Designing a nanobody against rat prostate and testis expressed protein 14

The target is prostate and testis expressed protein 14 from Rattus norvegicus: LRCLECDMLNSDGICEKGNSTCEAKEDQECGILVVSQGVDILFGMQDCSSHCLNKTFHHYNLTLDFTCCHDQSLCNEF

The starting binder is a nanobody, numbered sequentially like the target: QVQLVESGGGMVQPGGSLRLSCAASGFTFLILYMSWVRRAPGKGPEWVSTISVFFGKTNYADSVKGRFTISRDNAKNTLYLQMNSLKPEDTALYYCAAPTAETLRYHWGQGTQVTVSS

Here is the predicted structure of the unmutated complex.
């Protein structure tokens, strides 16, 4: 299972830093973190993850949305 | 609001081992990654190792690769640095540092001293 790997996704979903792929190990899935402020997306991150939570965190108007998938390669699209 | 407290430093002979801890508290779900940074006497800060909180990806400075292992206990919000095959040049004040999603500014602990000498 190959996953998208990006250290910094901008608000348009374009990778500004670290654009690559990773090979998910047997205990990993593809993960994506999206950080938003109100309705505006600030940035995101993509990588292989060993500890998928599939969870949304809220802090005032800031939202951290962490989602994982394993249904197909590169499924952790923005 | 995020607080970091290091521990586990001490004095050890060359070739010895130490395990550092960094306990994170406050709004820890805002932490994107956690790093170890060290400052040797008379020198500036040197990045040692980083772990991604959400992804678990680890990276090491060349000077410590193969000797140090970074890890994190997700349930306890505690970062570890296992230091093996210690050398005198590893002597430094070791800091835990973490940027949060809110500001991307680094939060720092007070540091823990590691001294490697005969």
């Amino acid at each position: 299972l190959r996953c998208l790997e990006c250290d910094m996704l901008n608000s348009d979903g374009i990778c500004e830093k670290g654009n690559s792929t990773c090979e998910a190990k047997e205990d990993q899935e593809c993960g994506i973190l999206v950080v938003s402020q109100g309705v505006d997306i600030l940035f995101g991150m993509q990588d292989c993850s060993s500890h998928c939570l599939n969870k949304t965190f809220h802090h005032y108007n800031l939202t951290l949305d962490f989602t994982c998938c394993h249904d197909q390669s590169l499924c952790n699209e923005f | 609001q995020v607080q970091l407290v290091e521990s586990g430093g001490g004095m050890v002979q060359p070739g010895g081992s130490l395990r550092l801890s960094c306990a994170a508290s406050g709004f820890t779900f805002l932490i994107l990654y956690m790093s170890w940074v060290r400052r040797a006497p008379g020198k500036g800060p040197e990045w040692v190792s980083t772990i991604s909180v959400f992804f678990g990806k680890t990276n090491y400075a060349d000077s410590v690769k193969g000797r140090f292992t970074i890890s994190r206990d997700n349930a306890k919000n505690t970062l570890y640095l296992q230091m093996n095959s210690l050398k005198p040049e590893d002597t430094a004040l070791y800091y835990c540092a973490a940027p949060t999603a809110e500001t991307l500014r680094y939060h720092w602990g007070q540091g823990t001293q590691v001294t490697v000498s005969s």

All structures and binding outcomes here are computational estimates, and none has been measured.

1. Would you expect Phe29Ser in CDR1 and Pro99Leu in CDR3 to help this binder engage the target? Prediction: No, they should greatly hinder engagement. Binder Phe29 rests against target Phe57 and His59, while Pro99 makes no stable contact. The variant cannot be placed reliably on the target. Trading a ring for a small polar group is a plausible cause, though the two replacements are not separated here.

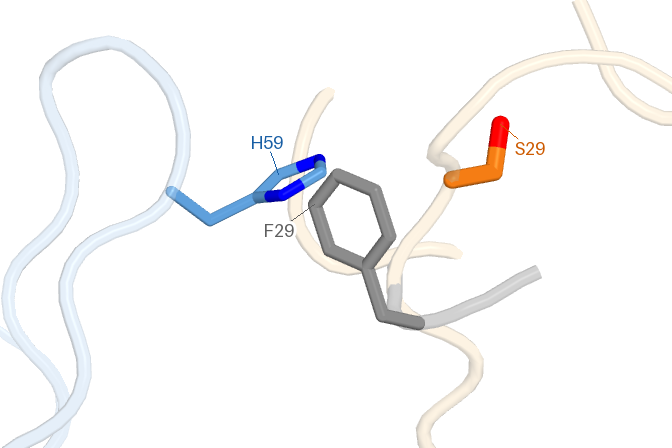
Phe29Ser near target His59, with the old binder laid onto the new pose, the old side chain gray, the new one orange and the target blue. Only one of the repeated predictions is pictured each time, with dashes for its possible hydrogen bonds; the text counts only contacts that most of the models share.

2. How would binding shift if the binder took on Leu104Ile in CDR3? Prediction: It would probably not shift. Leucine touches target Phe43, whereas isoleucine finds no steady partner. Elsewhere, binder Ala101 leaves target Val35, and binder Lys57 gains a salt bridge to target Asp47. These changes may cancel out, and the starting design remains the parent.

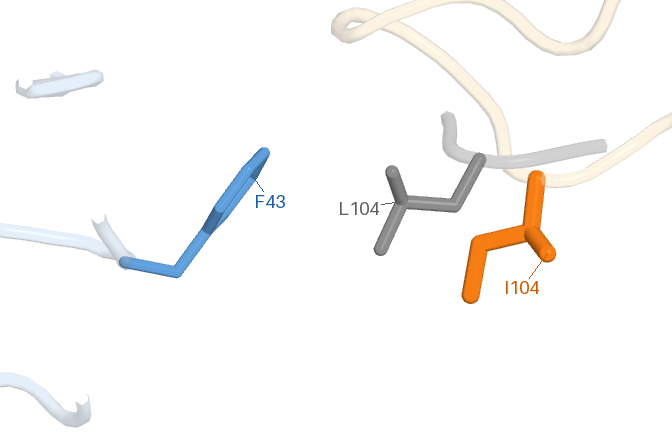
Leu104Ile beside target Phe43.

3. Could Phe27Leu in CDR1, with Phe55Thr and Lys57Tyr in CDR2, cost the binder some of its grip? Prediction: Yes, the modelled grip loosens sharply. In the parent, Phe27 meets target His59, Lys57 pairs with target Glu5, and Phe55 covers target Gly31, Met45, Gln46, Asp47 and Phe66. No dependable pose emerges once those two rings and the charge are replaced, and any of the three losses could contribute.

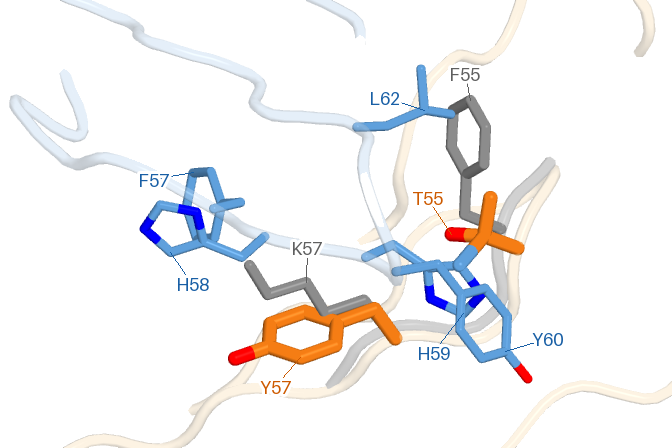
Phe55Thr and Lys57Tyr, with the old binder laid onto the new pose, near target Phe57, His58, His59, Tyr60 and Leu62.

4. Is complex formation favoured or disfavoured by Phe55Leu alone? Prediction: Strongly disfavoured. The binder again lacks a trustworthy pose. Leucine is still hydrophobic, but it is smaller and has no flat face, which suggests that the target strands around Gly31, Met45 and Phe66 are better covered by a ring.

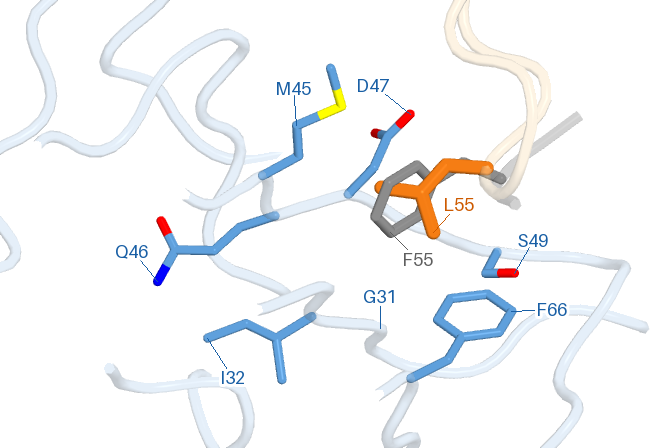
Phe55Leu among target Gly31, Met45, Gln46, Asp47 and Phe66.

5. Would you expect Phe29Tyr, Phe54Tyr and Glu102Val, one in each CDR, to help engagement? Prediction: Yes, they should help slightly. Binder Tyr29 still lies against target Phe57 and His59, and adds hydrogen bonds to His59 and the His58 backbone. Binder Tyr54 keeps target Leu33, Phe57, Phe66 and a backbone hydrogen bond to Ser49, but loses Leu64. Val102 only grazes target His59 and Leu62, where glutamate leaned on Leu62, and CDR3 contacts with target Val35 and Phe43 lapse. The new hydrogen bonds may outweigh these losses. This variant becomes the parent.

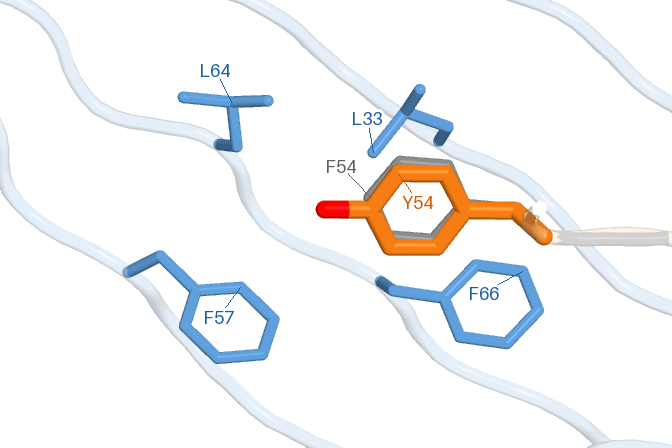
Phe54Tyr among target Leu33, Phe57, Leu64 and Phe66.

6. How would binding shift with Tyr29Glu and, in CDR3, Thr103Asn? Prediction: It would likely weaken greatly. Binder Thr103 has no regular partner, whereas Tyr29 both packs and hydrogen bonds along target residues 57 to 59. A flexible, charged glutamate probably substitutes poorly for that ring, although the new pose is too uncertain to interpret.

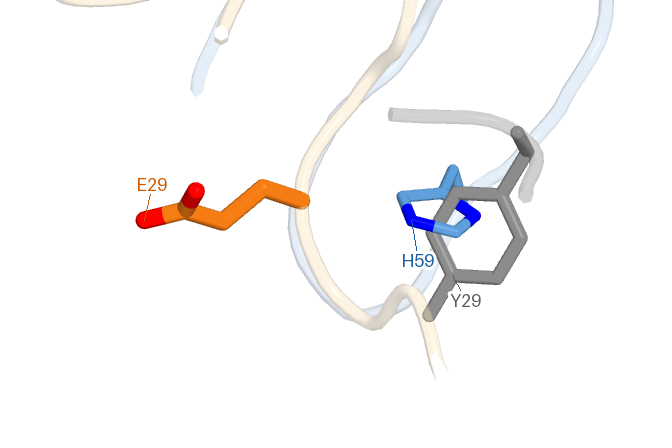
Tyr29Glu near target His59, with the old binder laid onto the new pose.

7. Could Thr28Ile in CDR1 and Lys57Arg cost the binder some grip? Prediction: No, the computed grip tightens slightly. Binder position 28 has no lasting contact in either form. Lysine forms a salt bridge only with target Glu5, while arginine lies against and pairs with both Glu5 and Asp47. Its broad guanidinium group seems suited to spanning two acids. Both replacements are carried forward.

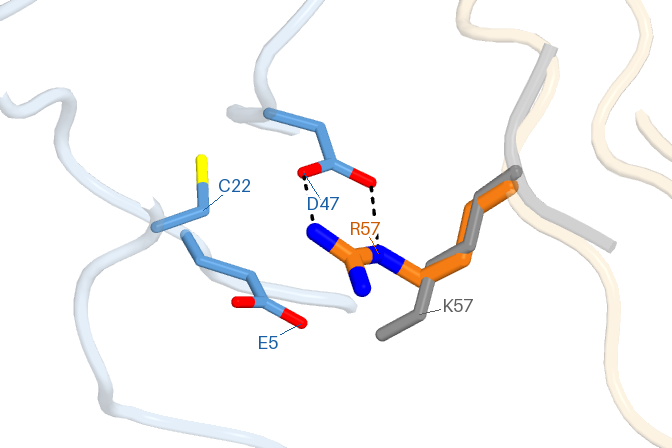
Lys57Arg with target Glu5, Cys22 and Asp47.

8. Is complex formation favoured or disfavoured by Tyr29Phe and Tyr54Phe? Prediction: Disfavoured. Binder Phe29 touches target Phe57, His58 and His59, but loses the hydrogen bond to His59. Binder Phe54 and Ala101 pick up target Leu64, while Phe55 loses target Leu33. The added packing apparently cannot make up for removing the hydroxyls, so the parent keeps both tyrosines.

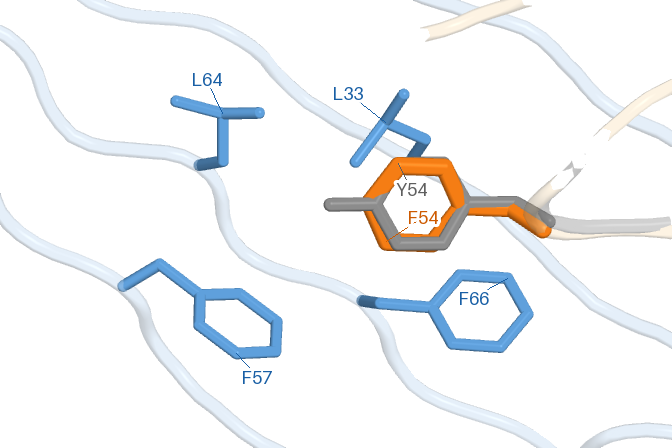
Tyr54Phe among target Leu33, Phe57, Leu64 and Phe66.

9. Would you expect Phe27Gln and Tyr33Trp, both in CDR1, to help engagement? Prediction: No, they should hinder it slightly. Glutamine only brushes target His59, where phenylalanine sat against it. Tryptophan meets target Met45 just as tyrosine does, and binder Ala101 gains target Leu64. Thinner packing on His59 may explain the small cost.

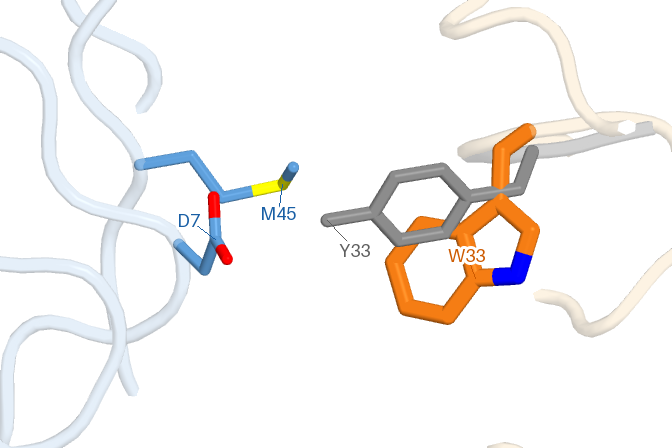
Tyr33Trp near target Asp7 and Met45.

10. How would binding shift if the binder took on Ser52Asn in CDR2 and Pro99Leu? Prediction: It would probably strengthen. Neither original residue holds a steady contact, nor does Leu99, and Asn52 merely skims target Met45. The benefit may be indirect, since binder Leu32, Tyr54 and Leu104 now reach target Met45, Leu64 and Phe43, respectively. Both replacements join the parent. Tolerance of Leu99 here also points to Ser29 as the likelier problem in variant 1.

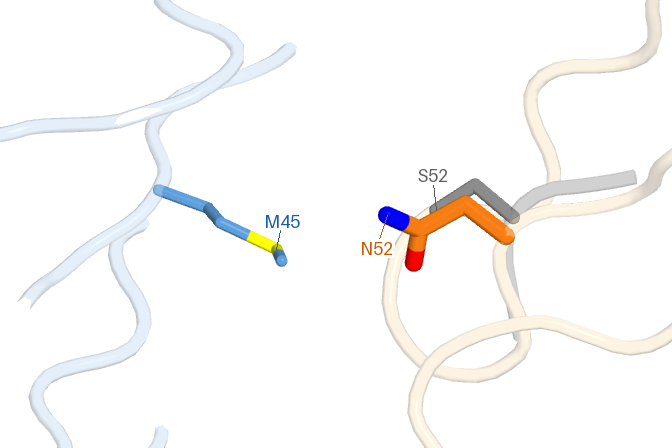
Ser52Asn beside target Met45.

11. Could Thr103Asn on its own cost the binder some grip? Prediction: No, the expected grip tightens a little. Neither side chain steadily touches the target, so the contacts do not explain the gain. Asn103 is kept, and its result casts further suspicion on Glu29 in variant 6.

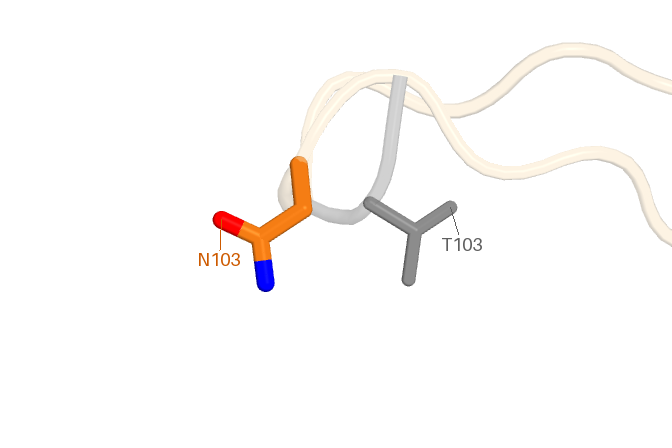
Thr103Asn, with no target residue close enough to draw.

12. Is complex formation favoured or disfavoured by Ile28Thr, Tyr29Phe and Tyr54Phe? Prediction: Disfavoured. Binder position 28 still has no firm partner. Phe29 preserves ring packing but gives up the hydrogen bonds to target His58 and His59. Phe54 keeps its hydrophobic neighbours but loses the backbone bond to target Ser49. These polar losses probably matter more than the contact binder Ala101 gains with target Leu64.

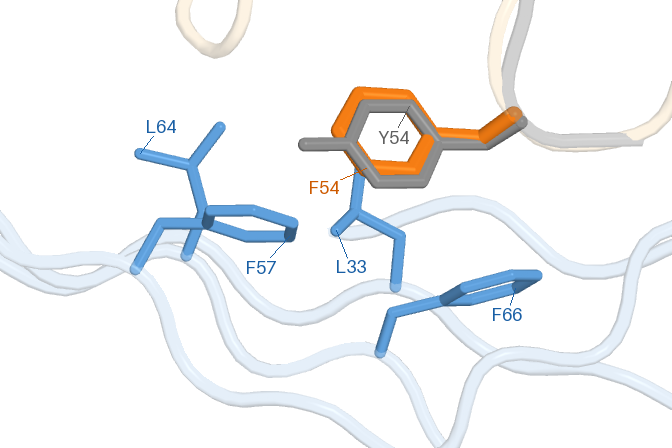
Tyr54Phe with target Leu33, Phe57, Leu64 and Phe66.

13. Would you expect Tyr29Met, Tyr54Leu and Phe55Leu to help engagement? Prediction: No, they should hinder it severely. The parent's three rings cover much of the site, including target Leu33, Met45, Phe57, His59 and Phe66. Without them, no convincing pose is found. Hydrophobic character alone appears insufficient, though the damage cannot be assigned to one position.

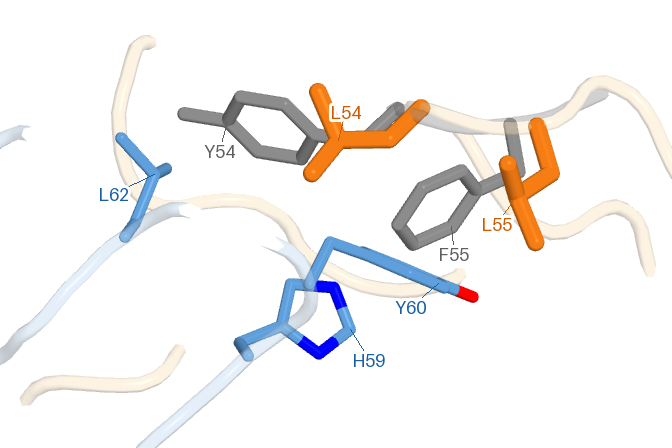
Phe55Leu and Tyr54Leu near target His59, Tyr60 and Leu62, with the old binder laid onto the new pose.

14. How would binding shift with Tyr29Ile alone? Prediction: It would likely weaken. Isoleucine retains target Phe57 but loses the packing on His59 and both hydrogen bonds, and binder Phe55 slips off target Leu33. This single replacement isolates position 29, where a short branched side chain seems to lack both the reach and the polarity of tyrosine.

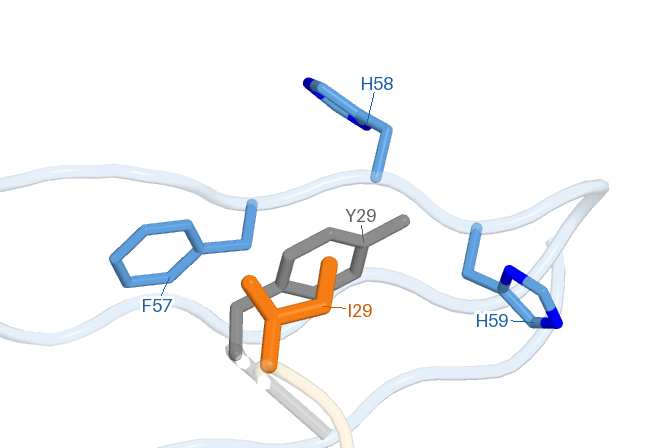
Tyr29Ile beside target Phe57, His58 and His59.

15. Could Tyr29His and Phe55Leu cost the binder some grip? Prediction: Yes, the modelled grip loosens. Binder His29 keeps only target Phe57, so this smaller polar ring does not reproduce tyrosine's bonds. Leu55 gains a backbone hydrogen bond to target Ser49 but loses Ile32 and Leu33. Packing also lapses between binder Leu32 and target Met45, and between binder Arg57 and target Asp47. Reduced coverage may be the cause. Unlike in variant 4, a pose survives with Leu55, perhaps supported by the replacements adopted since.

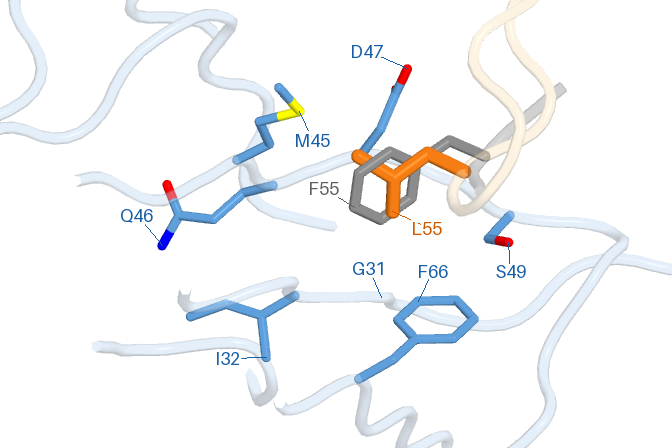
Phe55Leu with target Gly31, Ile32, Met45, Gln46, Asp47, Ser49 and Phe66.

16. Is complex formation favoured or disfavoured by Tyr29Phe and Arg57Lys? Prediction: Disfavoured. Binder Phe29 again packs without hydrogen bonding, and lysine pairs with target Glu5 and Asp7 instead of Glu5 and Asp47. Binder Tyr54 loses target Phe57 and Leu64, and binder Leu32 loses target Met45, although binder Ala101 gains Leu64. Either replacement could contribute, and neither is kept.

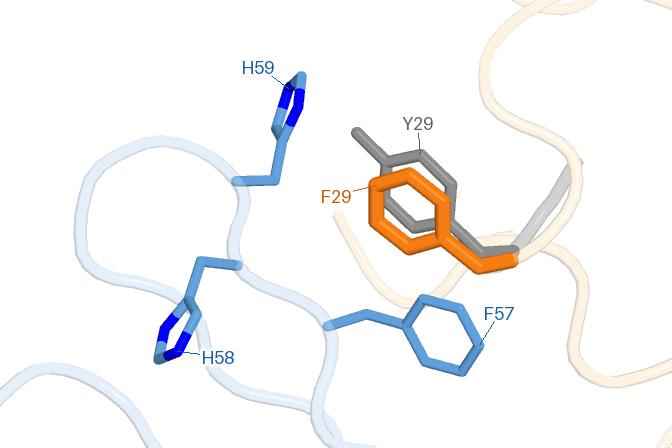
Tyr29Phe beside target Phe57, His58 and His59.

The best design is variant 11, which has a confidently modelled interface and is predicted to bind far better than the start. It carries Thr28Ile, Phe29Tyr, Ser52Asn, Phe54Tyr, Lys57Arg, Pro99Leu, Glu102Val and Thr103Asn.

Its sequence is: QVQLVESGGGMVQPGGSLRLSCAASGFIYLILYMSWVRRAPGKGPEWVSTINVYFGRTNYADSVKGRFTISRDNAKNTLYLQMNSLKPEDTALYYCAALTAVNLRYHWGQGTQVTVSS

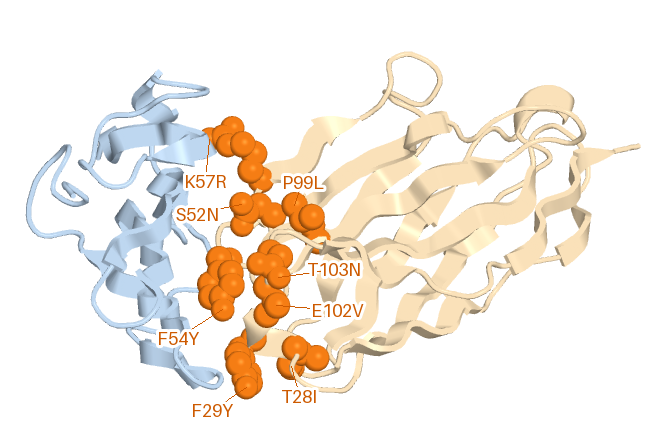
The whole final complex, with the target pale blue, the binder pale orange and side chains that differ from the start as orange spheres.

What, then, does this target want from a binder? The predictions favour an aromatic surface built from CDR1 and CDR2. Binder position 29 does best with tyrosine, which combines packing on target Phe57 and His59 with hydrogen bonds to His59 and the His58 backbone. Position 55 prefers phenylalanine over the target strands around Gly31, Met45 and Phe66. Position 54 sets another ring against target Leu33, Phe57, Leu64 and Phe66, though its hydroxyl is never tested alone. At binder position 57, arginine appears to suit the target's acidic pair, Glu5 and Asp47.

Binder Phe27, Leu30, Leu32, Tyr33 and Leu104 supply the surrounding packing, and framework Asn74 hydrogen bonds to target His51. Positions with little direct contact can also help, as with Asn103 and the pairing of Asn52 with Leu99. The predictions argue against swapping the central rings for aliphatic, small polar or acidic side chains, and against removing the hydrogen bonds at position 29.